# Side-chain swaps in a nanobody against a transcription elongation factor

The target is a transcription elongation factor from Flavobacteriales, possibly a single domain of it.

Target sequence: MEKLQLKKDILEAGKAKMEGVVNDFQERVNELKAAAGNDMQEIASQSESRTGSDIEFMDSLATQLDFAINELETLNRVDINTKHNKVEFGSVVVTDKRNLFVSTGIEEFEVGDKKYFGLSAQAPLYKNMAGCSQGDKVSFNGIEYKVLEVF

Starting nanobody, numbered sequentially along the chain: QVQLQESGGGLVQAGGSLRLSCAASGRSISDYTMGWFRQAPGKEREFVAAVSKSGGLTYNADSVKGRFTISRDNAKNTVSLQMNSLKPEDTAVYYCAASLFLGWDEKLYLYWGQGTQVTVSS

Modelled complex:
């Protein structure tokens, strides 16, 4: 498989993973609206003494949904036609421990028989890897990562 | 809803070790990234460590780099934090948290425990 085609497949799989998260959040928000009502007037009329743990939880869900949408927009900015030889945004990094797609924080997903994680450029591990090339070693929390390939 | 309960906090001498545990109920943690955060008096809560759903990737804050190890046991529905080489600046309330995102920002974490106090004496 050519590396640019593999990167395209990785990007599409990562997007699908994030879209699944968005769908899960949307479903949870809809369930809460059905159970508690979604009218702010109803919440206010029920009493100001209600501390609103349901309200705080719904606010957390809304914040996480907005985050997921923004992460999808970030994935749309990846230029799959750019070849990389160092760890930077849009690169795929193959290590002796795991495979990383530098984009956004994405839980494990599969492309072919390989597993990948999305790695945000703001993640602690990325800050140690940024600018590394094939053959470089990076220590993070007592674990040594050897960069085997970047593309 | 997943409910999280931390345990294992206490008083420990500088240089010592402590192991925190977080028991989950209601739902399996196998669907979540699990994390630990801490808050010292008068300070904002800060990220300590996170572990992916499968355990295949971990993150640690720079301040605990090389000293703290997060682990999870999905079969027992628990997540743990092994803390070695403790320093007085590690004194804080430690919180277990769960997220659908692989991340370190507390805004990403939906479910939170009540916290457990860790005090490191000099």
């Amino acid at each position: 498989m050519e590396k640019l085609q593999l990167k395209k497949d990785i990007l599409e799989a990562g997007k699908a993973k994030m879209e699944g998260v968005v769908n899960d959040f949307q479903e949870r928000v809809n369930e809460l609206k059905a159970a508690a009502g979604n009218d702010m007037q109803e919440i206010a009329s029920q009493s100001e003494s209600r501390t609103g743990s349901d309200i705080e939880f719904m606010d957390s869900l809304a914040t996480q949904l907005d985050f997921a949408i923004n992460e999808l927009e970030t994935l749309n900015r990846v230029d799959i036609n750019t070849k990389h030889n160092k760890v930077e945004f849009g690169s795929v990094v193959v290590t002796d421990k795991r495979n990383l797609f530098v984009s956004t924080g994405i839980e494990e997903f599969e492309v072919g028989d390989k597993k990948y994680f999305g790695l945000s450029a703001q993640a602690p591990l990325y800050k140690n890897m940024a600018g590394c090339s094939q053959g470089d070693k990076v220590s993070f929390n007592g674990i040594e990562y050897k960069v085997l390939e970047v593309f | 809803q997943v409910q999280l309960q931390e345990s294992g906090g206490g008083l420990v001498q500088a240089g010592g070790s402590l192991r925190l545990s977080c028991a989950a109920s209601g739902r399996s943690i196998s669907d979540y990234t699990m994390g630990w955060f801490r808050q010292a008096p008068g300070k904002e809560r800060e990220f300590v460590a996170a572990v992916s759903k499968s355990g295949g990737l971990t993150y640690n804050a720079d301040s605990v780099k090389g000293r703290f190890t997060i682990s999870r046991d999905n079969a027992k529905n628990t997540v743990s934090l092994q803390m070695n080489s403790l320093k007085p600046e590690d004194t804080a309330v430690y919180y277990c948290a769960a997220s659908l995102f692989l991340g370190w920002d507390e805004k990403l974490y939906l479910y939170w425990g009540q916290g457990t106090q860790v005090t490191v004496s000099s």

All structures and binding outcomes here come from computation, not measurement.

## Gly56 to Pro, Leu57 to Gln, Leu100 to Asp

The predicted effect of these swaps is neutral, so the starting design remains the incumbent, the best so far. In CDR2, Pro56 keeps the backbone hydrogen bond to target Arg98, and Gln57 still lies against target Phe117. In CDR3, Asp100 stays on target Phe25 and adds a salt bridge to target Arg28. Binder Tyr59, however, loses target Leu119 and Ala123, so gains and losses may cancel.

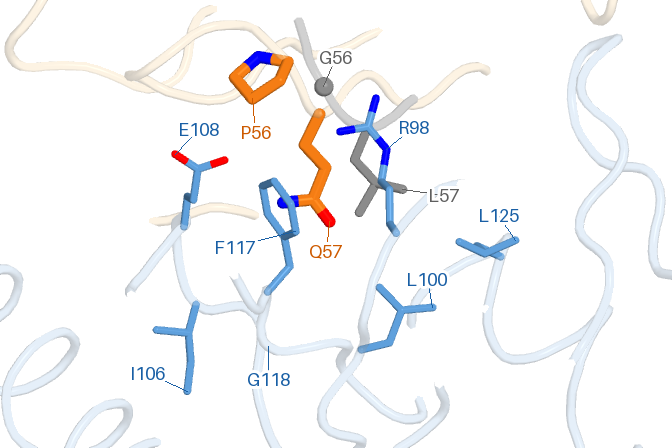
Leu57 to Gln and Gly56 to Pro near target Arg98 and Phe117, with old side chains gray, new ones orange and target residues blue. The close-ups each come from a single predicted structure, whose polar contacts are dashed; the text follows the consensus of the predictions, so the two can differ.

## Leu102 to Gly, Trp104 to Phe, Leu108 to Phe

This CDR3 mutant underperforms badly in silico, with no reliable binding pose, and is discarded. In the incumbent, Leu102 covers target Ile106, Glu107 and Phe117, Trp104 spans the target's Ser120 to Pro124 stretch, and Leu108 rests on target Phe67. Glycine removes a side chain entirely and loosens the backbone, a plausible cause, though either phenylalanine could contribute.

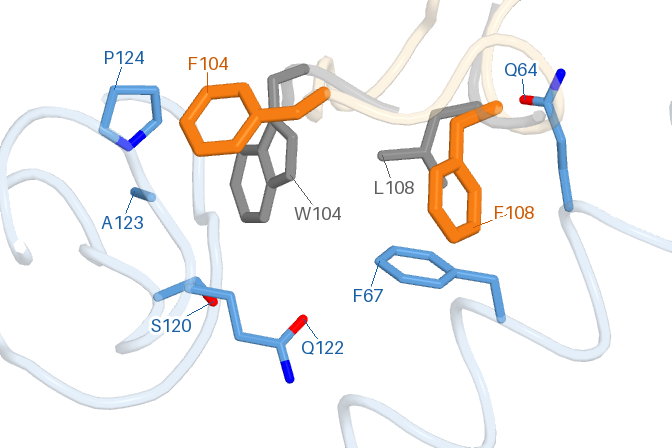
Leu108 to Phe and Trp104 to Phe, overlaid on the incumbent's pose near target Phe67 and Pro124.

## Tyr59 to Leu, Leu102 to Gly

The pair is computed to be strongly unfavorable, and the nanobody cannot be placed with confidence. The CDR2 ring of Tyr59 lies across target Leu119, Ala123, Pro124 and Leu125, a nonpolar patch that leucine would probably cover less fully. Gly102 again accompanies a large loss, but its share cannot be separated out.

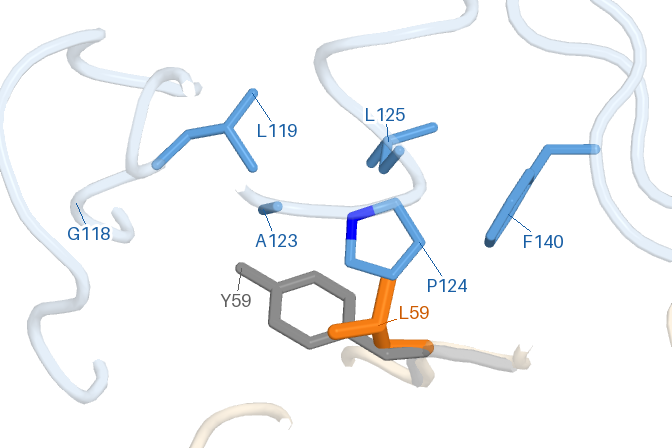
Tyr59 to Leu, overlaid on the incumbent's pose near target Leu119, Pro124 and Leu125.

## Phe101 to Leu, Trp104 to Val

Shrinking these CDR3 residues has a positive predicted effect, and the mutant becomes the incumbent. Leu101 keeps the phenylalanine's contacts with target Met18, Val21, Phe25 and Ala68, giving up Gln64 and Phe67. Val104 reaches only target Pro124. Binder Thr58 gains a backbone hydrogen bond to target Asn141, and the one to target Gln64 passes from binder Leu108 to Tyr109. Reduced packing does not explain the gain, although leucine may fit more comfortably against the target's helices.

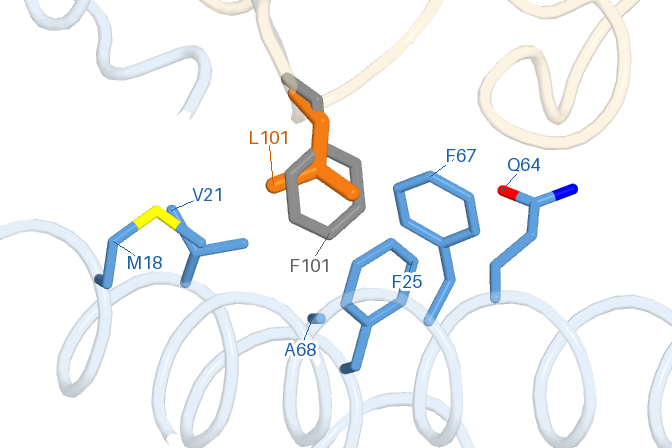
Phe101 to Leu among target Met18, Val21, Phe25 and Ala68.

## Ser52 to Asp, Tyr109 to Asn, Leu110 to Ala

Here the predicted effect is sharply negative, leaving no dependable pose. Ser52 in CDR2 sits against target Phe117, an unpromising neighbor for a carboxylate. In CDR3, Tyr109 makes a backbone hydrogen bond to target Gln64, while Leu110 fits against target Phe57, Leu61 and Gln64. Alanine is probably too short to fill that site.

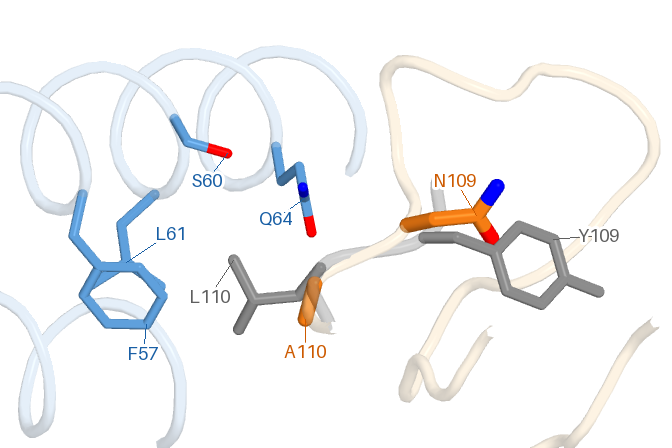
Leu110 to Ala and Tyr109 to Asn, overlaid on the incumbent's pose near target Phe57, Leu61 and Gln64.

## Tyr59 to Met, Leu101 to Glu, Leu110 to Gln

This mutant greatly underperforms the incumbent in silico, and its placement is uncertain. Methionine removes the ring that meets target Ala123, Pro124 and Phe140. Glutamate brings charge to the hydrophobic site around target Val21 and Phe25, and glutamine brings an amide to target Phe57 and Leu61. Burying polar groups without partners is costly and may explain much of the loss.

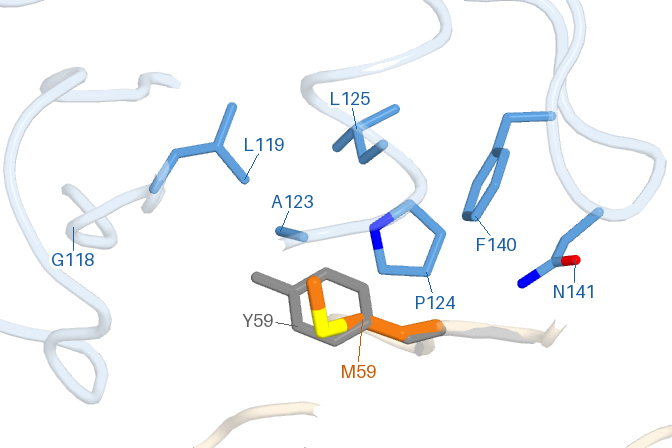
Tyr59 to Met, overlaid on the incumbent's pose near target Ala123, Pro124 and Phe140.

## Lys53 to Arg, Leu102 to Asn

Together these swaps are computed to be highly unfavorable, and no convincing complex emerges. Lys53 in CDR2 contacts target Glu107 and forms a backbone hydrogen bond with it, and arginine preserves the charge. Asparagine is the greater chemical change, putting a polar group where Leu102 meets target Ile106 and Glu107, so it is the likelier cause.

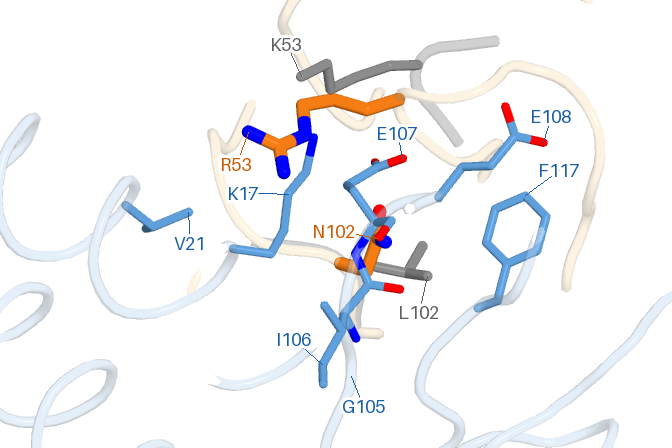
Leu102 to Asn and Lys53 to Arg, overlaid on the incumbent's pose near target Ile106 and Glu107.

## Val104 to Trp, Leu108 to Tyr

With these two CDR3 aromatics, the mutant outperforms in silico and takes over as the incumbent. The restored Trp104 reaches target Ser120, Gln122 and Ala123 as well as Pro124. Tyr108 only grazes target Gln64, Phe67 and Glu71, whereas leucine leaned on Phe67, and binder Thr58 loses its bonds to target Asn141. The broad indole is the more evident source of the gain, which suggests that the earlier improvement owed more to Leu101 than to Val104.

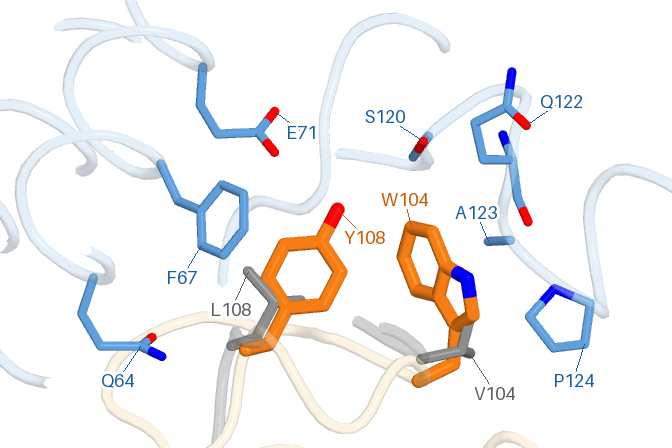
Val104 to Trp and Leu108 to Tyr near target Gln122, Pro124, Phe67 and Glu71.

## Arg27 to His, Tyr32 to Leu, Tyr108 to Phe

The predicted effect is negative, and the incumbent stands. In CDR1, His27 relieves a like-charge pairing with target Arg28, but Leu32 forfeits the tyrosine's hydrogen bond to that arginine, and neither new residue keeps a steady target contact. Phe108 settles onto target Phe67 and binder Leu110 gains target Phe25, while binder Leu102 slips off target Ile106. The lost contacts may outweigh the new ones.

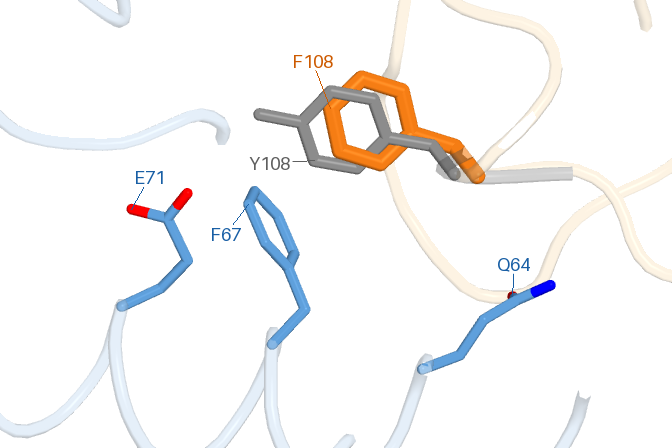
Tyr108 to Phe beside target Gln64, Phe67 and Glu71.

## Lys53 to Arg, Asp105 to Ile, Lys107 to Pro

This combination is computed to be favorable and becomes the incumbent. Arg53 holds target Glu107 as lysine did, without the close approach to positively charged target Lys17. In CDR3, position 105 has no steady target contact before or after. Pro107 rests on target Phe67 and makes a backbone hydrogen bond to target Gln64, both of which lysine only brushed.

Binder Tyr108 now hydrogen-bonds to target Glu71 and, through backbone, to Gln64, while framework Lys65 reaches target Asn141. Proline may stiffen the loop in a useful shape, though no swap is isolated. Arg53 is evidently tolerated, which points to Asn102 in the earlier loss.

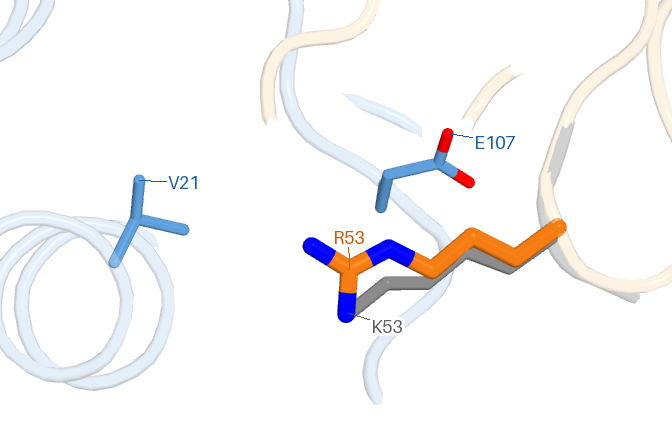
Lys53 to Arg near target Val21 and Glu107.

## Arg53 to Lys, Leu101 to Phe

Restoring these two starting residues gives a mutant that underperforms in silico. Lys53 again sits close to target Lys17. Phe101 adds target Met18 to leucine's current contacts, and binder Leu102 gains target Gly105 and Phe117. However, binder Tyr108 loses its backbone bond to target Gln64, and the framework's Lys65 and Gly66 leave target Asn141. Charge repulsion, or a shift caused by the larger ring, could be responsible.

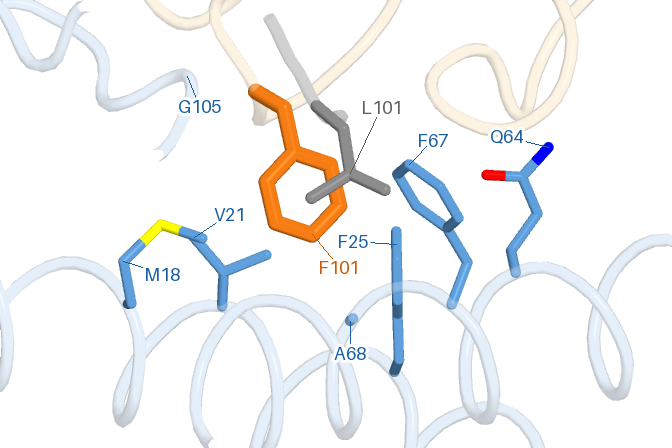
Leu101 to Phe among target Met18, Val21, Phe25 and Ala68.

## Tyr108 to Trp, Leu110 to Val

These CDR3 swaps are computed to be unfavorable. Trp108 lies against target Phe67 and Glu71 but lacks the tyrosine's hydrogen bonds to Glu71 and Gln64. Val110 keeps target Phe57, Leu61 and Gln64, trading Ser60 for Phe25. Since packing largely survives, the missing hydrogen bonds offer the simplest explanation.

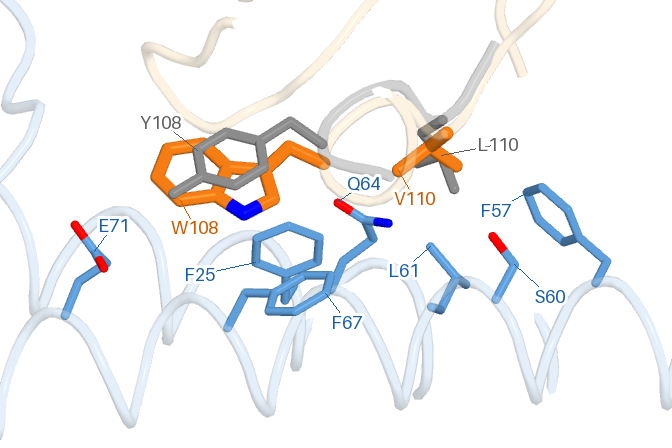
Leu110 to Val and Tyr108 to Trp near target Phe57, Leu61, Phe67 and Glu71.

## Leu57 to Tyr, Tyr108 to Phe

A large negative effect is predicted, with no trustworthy pose. Phenylalanine lacks the hydroxyl that can bond to target Glu71. Tyrosine at position 57 may crowd target Phe117, where leucine and the similarly sized glutamine both fit. Either change could matter.

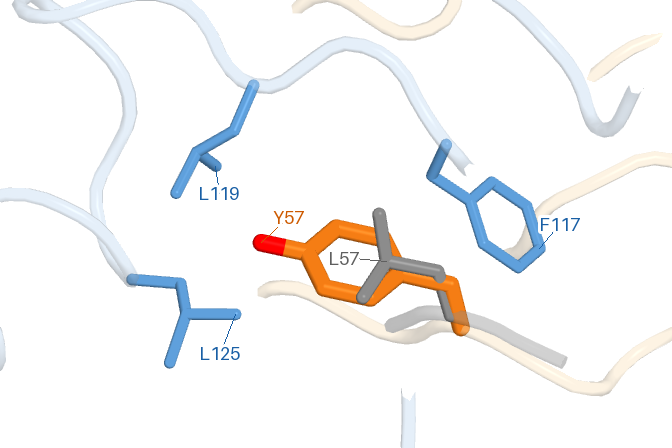
Leu57 to Tyr, overlaid on the incumbent's pose near target Phe117, Leu119 and Leu125.

## Gly56 to Glu, Leu100 to Trp

The mutant underperforms by a wide margin in silico. Glu56 keeps the backbone bond to target Arg98 and gains a salt bridge to target Lys115, but approaches the like-charged target Glu108. Trp100 abandons target Phe25 and Arg28 for Val21 and Asp24, suggesting that it is too bulky for leucine's place. Binder Lys65 and Gly66 also lose target Asn141, although Thr58 gains it.

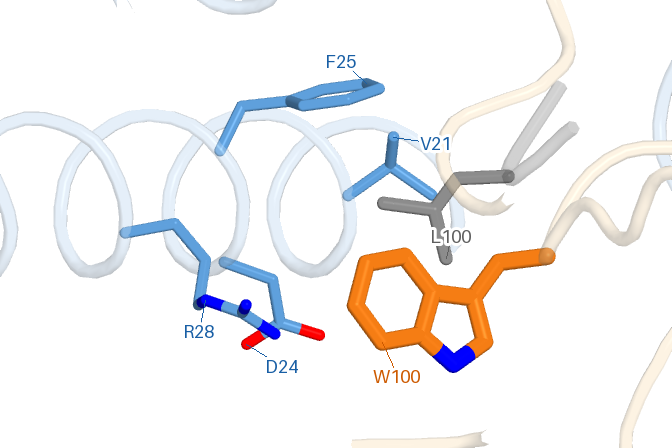
Leu100 to Trp near target Val21, Asp24, Phe25 and Arg28.

## Gly56 to Leu, Leu101 to Val

This pair is computed to be markedly unfavorable. Leu56 retains the backbone bond and adds packing against target Arg98 and Phe117. Val101 touches target Met18 and Val21 but loses Phe25 and Ala68, probably because it is too short. Binder Lys65 and Gly66 again part from target Asn141.

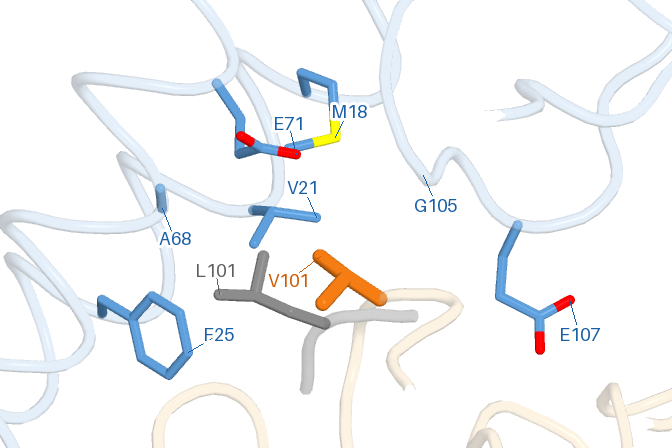
Leu101 to Val near target Met18, Val21, Phe25 and Ala68.

## Tyr109 to Arg, Tyr111 to Ser

Replacing both CDR3 tyrosines has a strongly negative predicted effect and leaves the binding mode unresolved. Tyr111 lies on target Phe57 and hydrogen-bonds to target Arg28, a double role that serine is probably too small to play. Tyr109 makes only a glancing contact with target Gln64, though it might support the loop's shape.

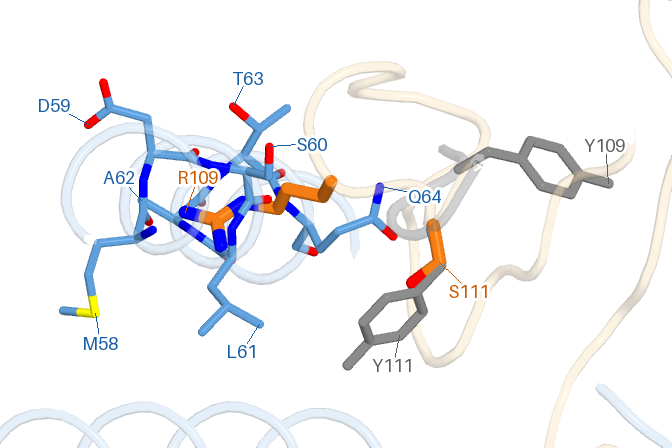
Tyr109 to Arg and Tyr111 to Ser, overlaid on the incumbent's pose near target Ser60, Leu61 and Gln64.

## Thr33 to Ser, Tyr108 to Leu

In silico this mutant underperforms severely, yielding no credible pose. Thr33 in CDR1 hydrogen-bonds to target Glu107, which serine could in principle also do. Leucine cannot replace the bond from Tyr108 to target Glu71, yet earlier designs docked with Leu108. The contacts therefore do not fully explain so large a loss.

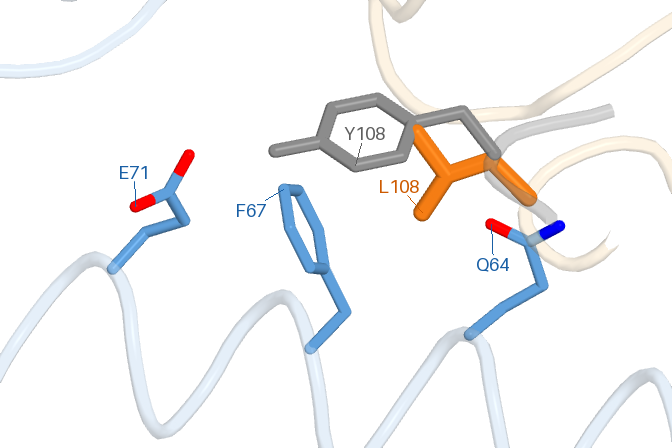
Tyr108 to Leu beside target Gln64, Phe67 and Glu71.

## Leu100 to Ile, Leu101 to Val

These conservative CDR3 swaps are computed to be very unfavorable, and the incumbent stays. Ile100 keeps target Phe25 but exchanges Arg28 for Val21. Val101 retains only target Val21, again missing Phe25 and Ala68, and binder Lys65 and Gly66 lose target Asn141. Both new side chains branch close to the backbone, so shape and reach seem to matter as well as hydrophobicity.

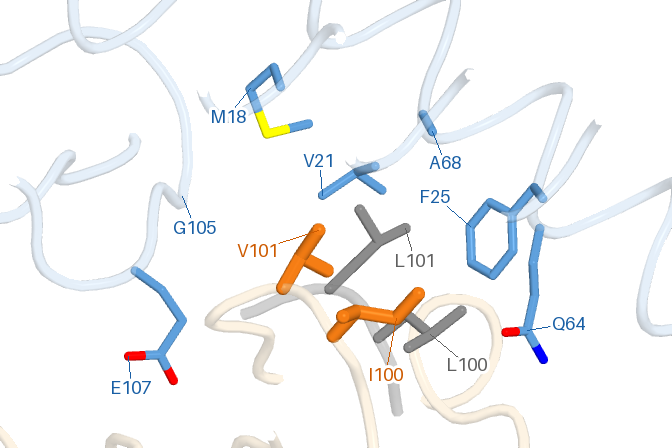
Leu101 to Val and Leu100 to Ile near target Val21, Phe25 and Ala68.

## What the predictions favor for this target

The best design carries Lys53 to Arg, Phe101 to Leu, Asp105 to Ile, Lys107 to Pro and Leu108 to Tyr. It far outperforms the starting nanobody in silico, although its modelled interface is only moderately confident.

Final sequence: QVQLQESGGGLVQAGGSLRLSCAASGRSISDYTMGWFRQAPGKEREFVAAVSRSGGLTYNADSVKGRFTISRDNAKNTVSLQMNSLKPEDTAVYYCAASLLLGWIEPYYLYWGQGTQVTVSS

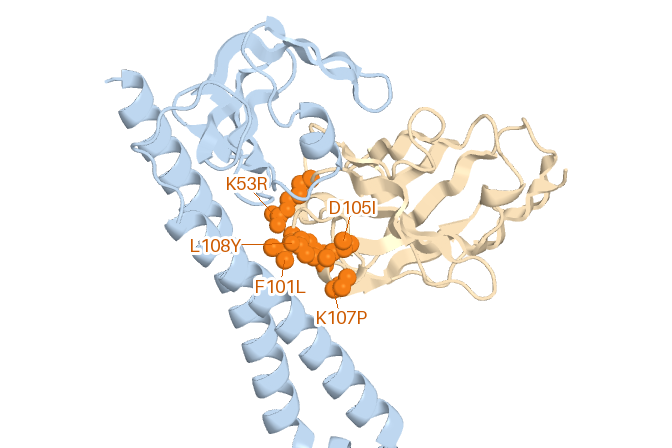
The final complex, with the target pale blue, the binder pale orange and side chains that differ from the start as orange spheres.

Because the swaps came in groups, preferences at single positions are inferences. CDR3 carries much of the interface, and the predictions favor leucines there: Leu100 and Leu101 at target Phe25, Leu102 at target Ile106, and Leu110 at target Phe57 and Leu61. They also favor a broad Trp104 over target Pro124, Pro107 against target Phe67, and tyrosines that both pack and hydrogen-bond, with Tyr108 reaching target Glu71 and Tyr111 reaching target Arg28.

Outside CDR3, the favored arrangement has Thr33 and Arg53 at target Glu107, modest side chains at positions 52 and 57 against target Phe117, an aromatic Tyr59 on the patch around target Pro124, and framework contacts with target Asn141.

The predictions argue against short or polar replacements at 101, 102 and 110, tryptophan at 100, and giving up the tyrosines at 59, 108 and 111. An added salt bridge or hydrophobic contact does not ensure better predicted binding when established contacts are lost elsewhere.